# Side-chain swaps at the interface of an antibody Fv and a DUF3253 protein

The target was a DUF3253 domain-containing protein from an Anaerolineales bacterium.

Target sequence: MNEKPSRLHKQQKVKKKKKRLDEPVVIERIMALCHAVGPTKSITPQQVAAALDEEDWHSYLRPVRVAAAKLARDGRIEILRKGKPVDPDDFKGVIRLRLSSRDEEE

Starting Fv, with heavy chain (HC) and light chain (LC) each numbered sequentially: VH: QVQLVQSGAEVKKPGASVKVSCKASGYTSTSYISSWVRQAPGQGIEWMGWIEPNASMTNYAQKVQGRVTMTTDRSTSTAYMDLRSLRSDDTAVYYCARIPIYYSSSSGTYIYRDVWGQGTTVTVSS VL: DVVMTQSPLSLPVTLGQPASISCRSSQSPGSKRIDRSLNWFQQRPGQSPRRLIYKVSNRDSGVPDRFSGSGSGTDFTLKISRVEAEDVGFYYCMQEVDGPWTFGGGTKVEIK

Predicted structure:
Amino acid sequence: MNEKPSRLHKQQKVKKKKKRLDEPVVIERIMALCHAVGPTKSITPQQVAAALDEEDWHSYLRPVRVAAAKLARDGRIEILRKGKPVDPDDFKGVIRLRLSSRDEEE
Amino acid sequence: QVQLVQSGAEVKKPGASVKVSCKASGYTSTSYISSWVRQAPGQGIEWMGWIEPNASMTNYAQKVQGRVTMTTDRSTSTAYMDLRSLRSDDTAVYYCARIPIYYSSSSGTYIYRDVWGQGTTVTVSS
Amino acid sequence: DVVMTQSPLSLPVTLGQPASISCRSSQSPGSKRIDRSLNWFQQRPGQSPRRLIYKVSNRDSGVPDRFSGSGSGTDFTLKISRVEAEDVGFYYCMQEVDGPWTFGGGTKVEIK
Repeated sequence: MNEKPSRLHKQQKVKKKKKRLDEPVVIERIMALCHAVGPTKSITPQQVAAALDEEDWHSYLRPVRVAAAKLARDGRIEILRKGKPVDPDDFKGVIRLRLSSRDEEE
Repeated sequence: QVQLVQSGAEVKKPGASVKVSCKASGYTSTSYISSWVRQAPGQGIEWMGWIEPNASMTNYAQKVQGRVTMTTDRSTSTAYMDLRSLRSDDTAVYYCARIPIYYSSSSGTYIYRDVWGQGTTVTVSS
Repeated sequence: DVVMTQSPLSLPVTLGQPASISCRSSQSPGSKRIDRSLNWFQQRPGQSPRRLIYKVSNRDSGVPDRFSGSGSGTDFTLKISRVEAEDVGFYYCMQEVDGPWTFGGGTKVEIK
């Protein structure tokens, strides 16, 4: 492989128009990272957002929090504040995300 | 299709370090978690750790914690595994792999196959 | 760490006959996710491993339907309904429920 992917992509299309990630993509990333760290560890919304787009991760923080709330309502993850699960419909502040101890596929 | 090409075989003495590279070729932009495993002669596969380069997240197996560092260079699509303070029981074939762990909401299956490097033999002997 | 124990260690099989490989995890069902994240890998002689089965029973794309996975709790099985010559090699289960991720010790499948 001799060509650099970034140059090829730039020249072939208006590809660097900012991607709008659909909620399913954000959900998939949350689940993948939670799974990768395992059920005894947690991740942050910033880590998920950076994994989606390292350079523009700030703009994904809100979508990540929205997707996390949905996942927590479905019982797939827990949203944690200071190590304790919080209400997915009413939470504020610094949070972390962890696989639910009842992680059952819906 | 993505291919992973690893650096060549290494012979090291106890106490030295080794840094194995793993370059992706045939590349298209896809998010991944890059894993490293090793396989000692006549033995099974031992997971060493993984790295998610965009979020700067790593996770290392306890047996190598403190002796291993995994990094990436996104500009060259290359992952690195640096194992320090080598011992004779570190003699193994080292593999890099991209094993998809991402869930897809469509059709309920993983979208991508796992991809493995060809392996790098590291021999640690006096 | 979760220990994955495979049996048998060596499995000589006649072409066209079935093969069955067992994998048991040391982690009891305190983590109910192991039956979702139990994988099977194949390593043919001289080759890198490749995944055959993910989440207990799902075949990866390109994997023949003679391979099937099953199990729950701590006990899991990979079956090959009719062994073919290209199935020779080592088979490993792997759990990815709790880090560190761990592989079973492997099962060598040979043709008699």

All structures were computed, and every effect reported here rests on a prediction of the interface, not on a measurement.

## CDR-H3 and the light-chain loops

HC Ser105Pro raised predicted affinity. The serine, in CDR-H3, had made no lasting contact, whereas the proline packed against target Arg76, and HC Ser31 gained a hydrogen bond to the backbone of target Ala51. Proline offers a small nonpolar surface and restricts the backbone, either of which may have helped. This mutant became the incumbent, the best design so far and the parent of the next.

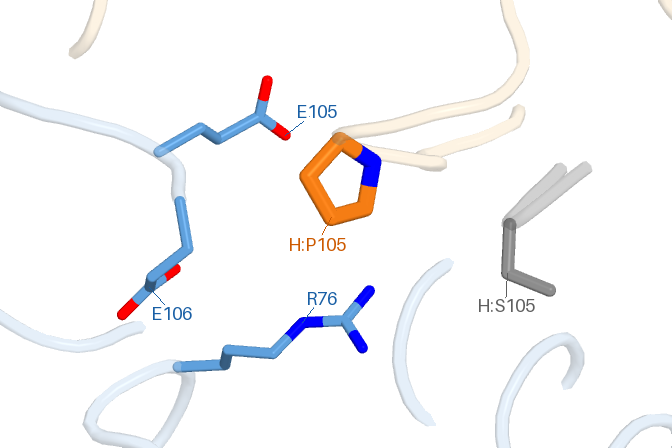
HC Ser105Pro near target Arg76, Glu105 and Glu106, with the old side chain gray, the new one orange and target residues blue. The close-ups each come from a single predicted structure, whose polar contacts are dashed; the text follows the consensus of the predictions, so the two can differ.

With HC Glu52Asp + LC Lys32Phe, predicted affinity was far lower, and the incumbent stood. HC Glu52, in CDR-H2, had rested on target Ala51, while LC Lys32, in CDR-L1, had no stable partner. The mutant could not be placed reliably on the target, so neither the shorter acid nor the lost positive charge could be singled out.

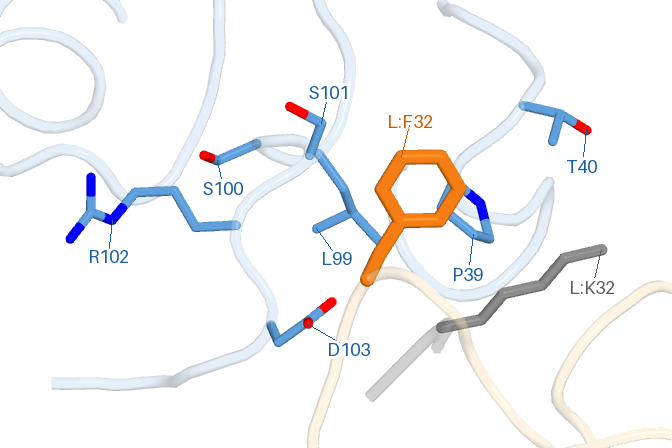
LC Lys32Phe, overlaid on the earlier pose, near target Pro39, Thr40 and Leu99 to Asp103.

HC Tyr103Lys + LC Asp98Glu lowered predicted affinity and was dropped. HC Tyr103 had held no steady contact, and LC Asp98, in CDR-L3, had only grazed the target from Val37 to Thr40. Again the modelled binding mode was uncertain, and these sparse contacts did not explain the decline.

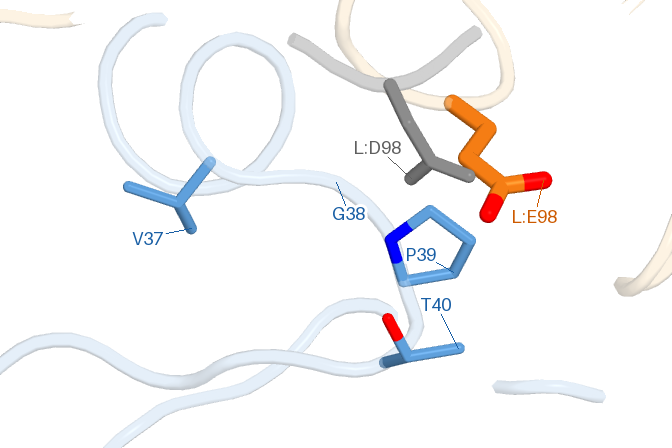
LC Asp98Glu beside target Val37, Gly38, Pro39 and Thr40.

Predicted affinity was also lower for HC Met57Ile + HC Pro105Ser + HC Tyr112Ala + LC Trp101Tyr. The swaps altered the methionine lying on target Leu33 and Gln47, removed the proline that met target Arg76, and shrank two aromatic residues without persistent contacts. No dependable pose emerged to separate their effects, and none was kept.

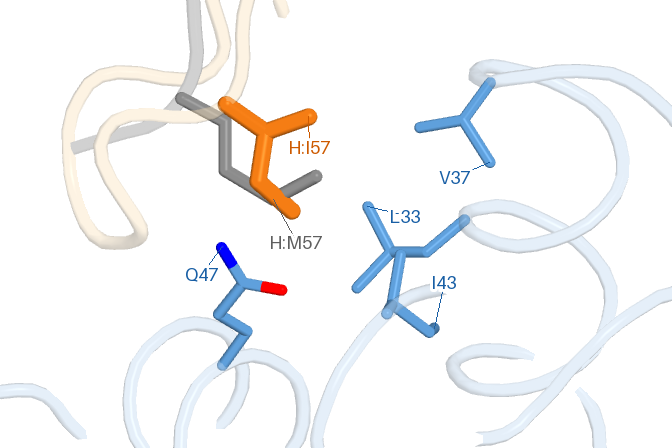
HC Met57Ile among target Leu33, Val37, Ile43 and Gln47.

## The margins of the site around His35 and Ala36

HC Ile33Leu + HC Ile111Gln gave higher predicted affinity and took over as incumbent. HC Ile33, in CDR-H1, had brushed target Ala36, but neither new side chain engaged the target. Instead the pose shifted. HC Asn59 formed hydrogen bonds to target Lys41 and the Ala36 backbone, and HC Tyr102 reached target Arg29. HC Glu52 and HC Asn54 stopped packing on target Ala51, as did HC Ile101 on target Ala36. The benefit was probably indirect, arising from how the loops sat.

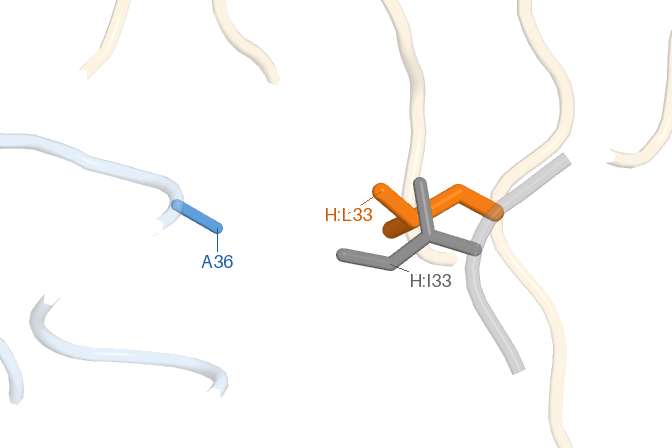
HC Ile33Leu next to target Ala36.

Predicted affinity rose with HC Ser56Gly + HC Arg113Phe + LC Gly30Leu + LC Ile34Tyr, and all four swaps were carried forward. Only LC Tyr34 made steady contact, lying against target His35 and Leu99 where isoleucine had found no partner; LC position 30 gave up a faint touch on target Asp103. The pose moved again. HC Trp50 and HC Asn54 hydrogen-bonded to the target backbone at Ala36 and Ala51, respectively, and HC Glu52 returned to Ala51, while HC Ser31 lost its bond there. An aromatic ring is a plausible partner for histidine, but the tyrosine's share of the gain was not isolated.

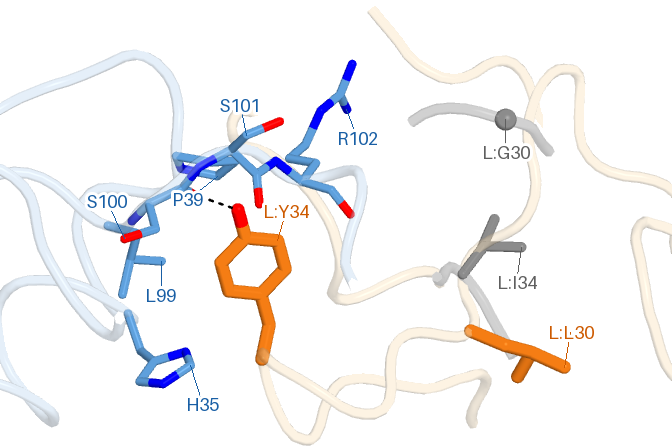
LC Ile34Tyr and LC Gly30Leu, with the old binder overlaid on the new pose, near target His35, Pro39 and Leu99 to Arg102.

## The Ile43 patch and its surroundings

HC Met57Ile + HC Thr109Asn had lower predicted affinity, leaving the incumbent in place. Methionine had contacted target Ile43 and Gln47, whereas isoleucine touched Leu33 and Gln47. HC position 109 stayed clear of the target, and HC Ala55 gained packing on target Ala51. A shorter, branched side chain may have been unable to reach Ile43.

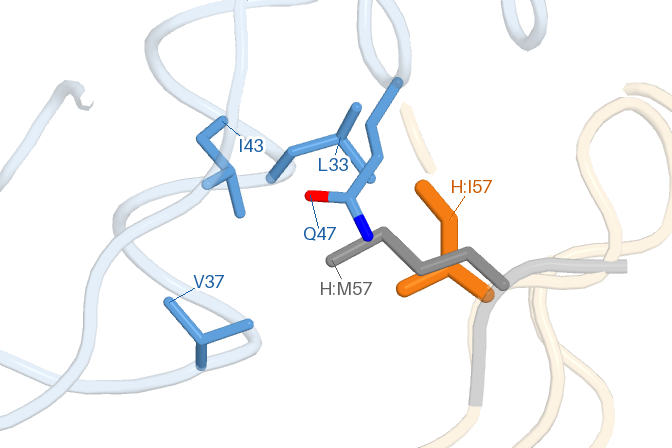
HC Met57Ile facing target Leu33, Val37, Ile43 and Gln47.

For HC Tyr103His + LC Lys32Asn, predicted affinity fell, and the pair was discarded. The backbone of HC Tyr103 had hydrogen-bonded to target Glu28, against which the histidine merely packed. LC position 32 traded a glancing contact with target Glu104 for similar ones with Glu105 and Glu106, losing a charge suited to that acidic tail. LC Gly99 gained a backbone hydrogen bond with target His35, but HC Tyr110 left target Ala32.

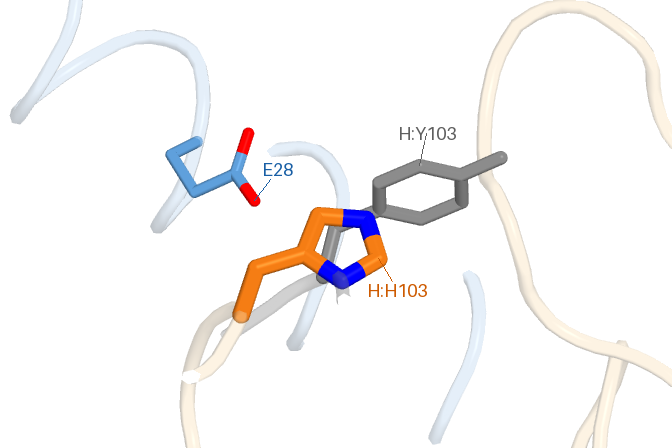
HC Tyr103His beside target Glu28.

HC Thr109Asn + LC Asp35Ser produced higher predicted affinity and became the incumbent. Neither position contacted the target steadily, before or after. Elsewhere, LC Asp98 gained a hydrogen bond to target Thr40, and LC Arg33 lost one to the backbone of target Gly75. Removing a negative charge from CDR-L1 may have eased its approach to the acidic tail, though the contacts did not establish this. The asparagine was evidently tolerable here, which cast suspicion on HC Met57Ile in their earlier pairing.

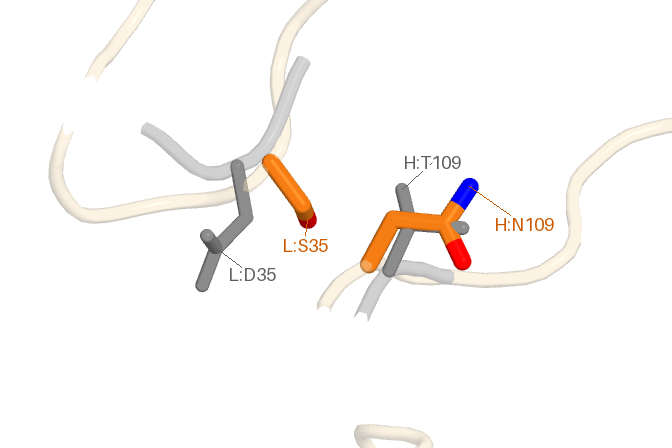
LC Asp35Ser and HC Thr109Asn, with no target residue close enough to be drawn.

## The aromatic contacts and the CDR-H2 edge

HC Tyr110Phe + LC Ser31Gly + LC Tyr34Trp + LC Trp101Tyr reduced predicted affinity and was not retained. HC Phe110 kept the tyrosine's contact with target His35 but not with Ala32. Glycine, lacking a hydroxyl, lost the serine's hydrogen bond to target Asp103, and the bulkier LC Trp34 no longer met His35. LC Tyr101 replaced packing on target Ala36 with a hydrogen bond to its backbone. LC Arg36 gained a salt bridge to target Glu105 as LC Lys32 left Glu104, but the new polar contacts apparently did not offset the losses.

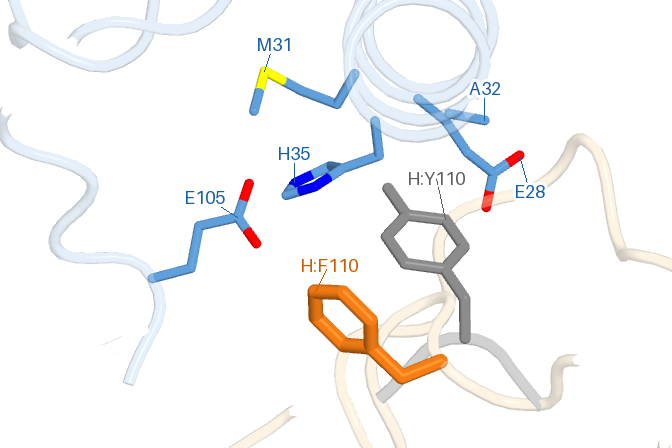
HC Tyr110Phe near target Glu28, Met31, Ala32, His35 and Glu105.

Predicted affinity was far lower with HC Met57Ile + LC Glu96Asp, so the incumbent remained. Methionine had spanned target Leu33, Ile43 and Gln47, and isoleucine kept only Gln47. Neither acid at LC position 96 had a stable contact. HC Tyr103 gained target Ala32, but HC Tyr110 lost both Ala32 and His35, and LC Asp98 lost its bond to target Thr40. The disturbance thus extended well beyond the swapped residues.

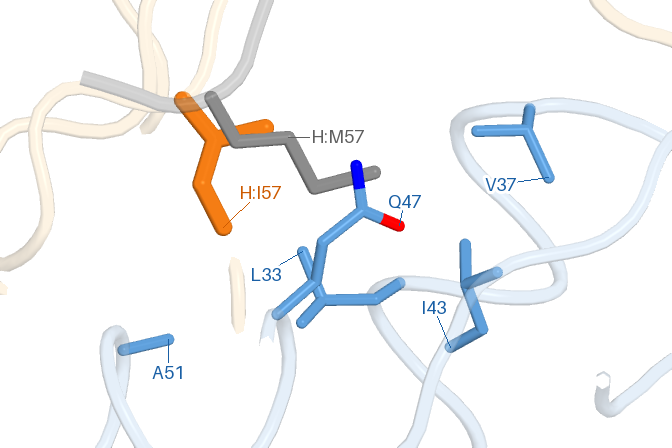
HC Met57Ile with target Leu33, Val37, Ile43, Gln47 and Ala51.

HC Met57Ile + HC Ile99Thr likewise brought a large drop in predicted affinity and was set aside. HC Ile57 touched target Leu33 and Gln47 but again missed Ile43. HC position 99 made no lasting contact, so the more polar threonine may have acted through the shape of CDR-H3. In the shifted pose, HC Tyr103 settled on target Met31, Ala32 and His35, HC Tyr110 left Ala32, and HC Glu52 and HC Asn54 lost their hold on target Ala51.

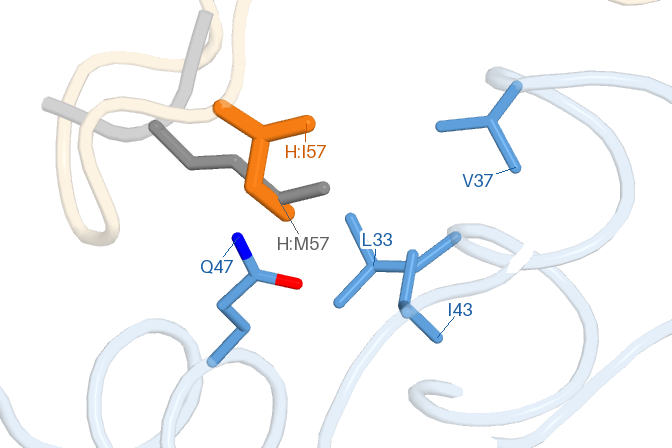
HC Met57Ile set against target Leu33, Val37, Ile43 and Gln47.

The mutant HC Met57Ile + HC Tyr102Ser + LC Tyr34Trp + LC Trp101Tyr fell far below the incumbent in predicted affinity. HC Ser102, like the tyrosine, only skimmed target Glu28 and Ala32. The other swapped positions lost target Ile43, His35 and Ala36, respectively. The hydrogen bonds from HC Trp50 and HC Asn54 to the target backbone also disappeared, and new packing by HC Ala55 and HC Tyr103 seemingly could not compensate.

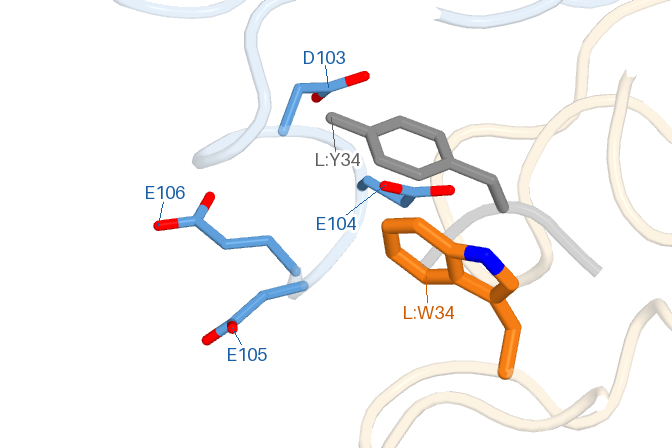
LC Tyr34Trp, with the old binder overlaid on the new pose, near target Asp103 to Glu106.

LC Ser37Asn + LC Trp101Tyr yielded much lower predicted affinity and was rejected. LC position 37 had no steady contact in either form. Tryptophan had packed against target Ala36, which the smaller tyrosine scarcely reached. LC Lys32 lost target Glu104, while HC Ile101 and HC Tyr103 gained contacts with target Arg29 and Glu28, respectively. These modest changes did not fully explain so large a fall.

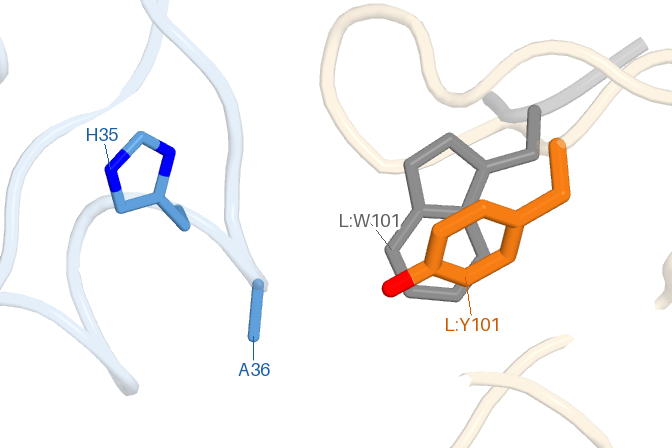
LC Trp101Tyr beside target His35 and Ala36.

## The interface as a whole

The best design was the incumbent established by HC Thr109Asn + LC Asp35Ser. It also carried HC Ile33Leu + HC Ser56Gly + HC Ser105Pro + HC Ile111Gln + HC Arg113Phe + LC Gly30Leu + LC Ile34Tyr. Its interface was modelled with confidence, and its predicted affinity was far higher than at the start.

Final sequence: VH: QVQLVQSGAEVKKPGASVKVSCKASGYTSTSYLSSWVRQAPGQGIEWMGWIEPNAGMTNYAQKVQGRVTMTTDRSTSTAYMDLRSLRSDDTAVYYCARIPIYYSPSSGNYQYFDVWGQGTTVTVSS VL: DVVMTQSPLSLPVTLGQPASISCRSSQSPLSKRYSRSLNWFQQRPGQSPRRLIYKVSNRDSGVPDRFSGSGSGTDFTLKISRVEAEDVGFYYCMQEVDGPWTFGGGTKVEIK

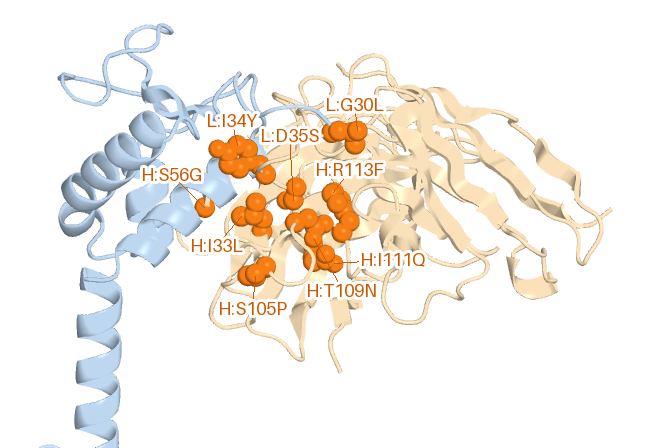
The final complex, with the target pale blue, the binder pale orange and side chains that differ from the start as orange spheres.

The predictions favored aromatic cover for the target helix bearing Ala32, His35 and Ala36. HC Tyr110 and LC Tyr34 met His35, while HC Trp50 and LC Trp101 covered Ala36. They also favored a long, flexible, nonpolar side chain at HC position 57, where methionine spanned target Leu33, Ile43 and Gln47.

Around this core, the favored design used HC Glu52 for packing on target Ala51 and short polar side chains for hydrogen bonds: HC Asn54 to the Ala51 backbone, HC Asn59 to target Lys41, LC Asp98 to target Thr40 and LC Ser31 to target Asp103. Basic residues faced acidic ones, with HC Arg74 at target Glu54 and LC Lys32 along the tail.

The predictions argued against HC Met57Ile, LC Trp101Tyr and LC Tyr34Trp, and against replacing HC Tyr103 or LC Lys32. Every mutant containing one of these had lower predicted affinity, although none was tested alone. On this target, even conservative swaps at the packing positions appeared best avoided.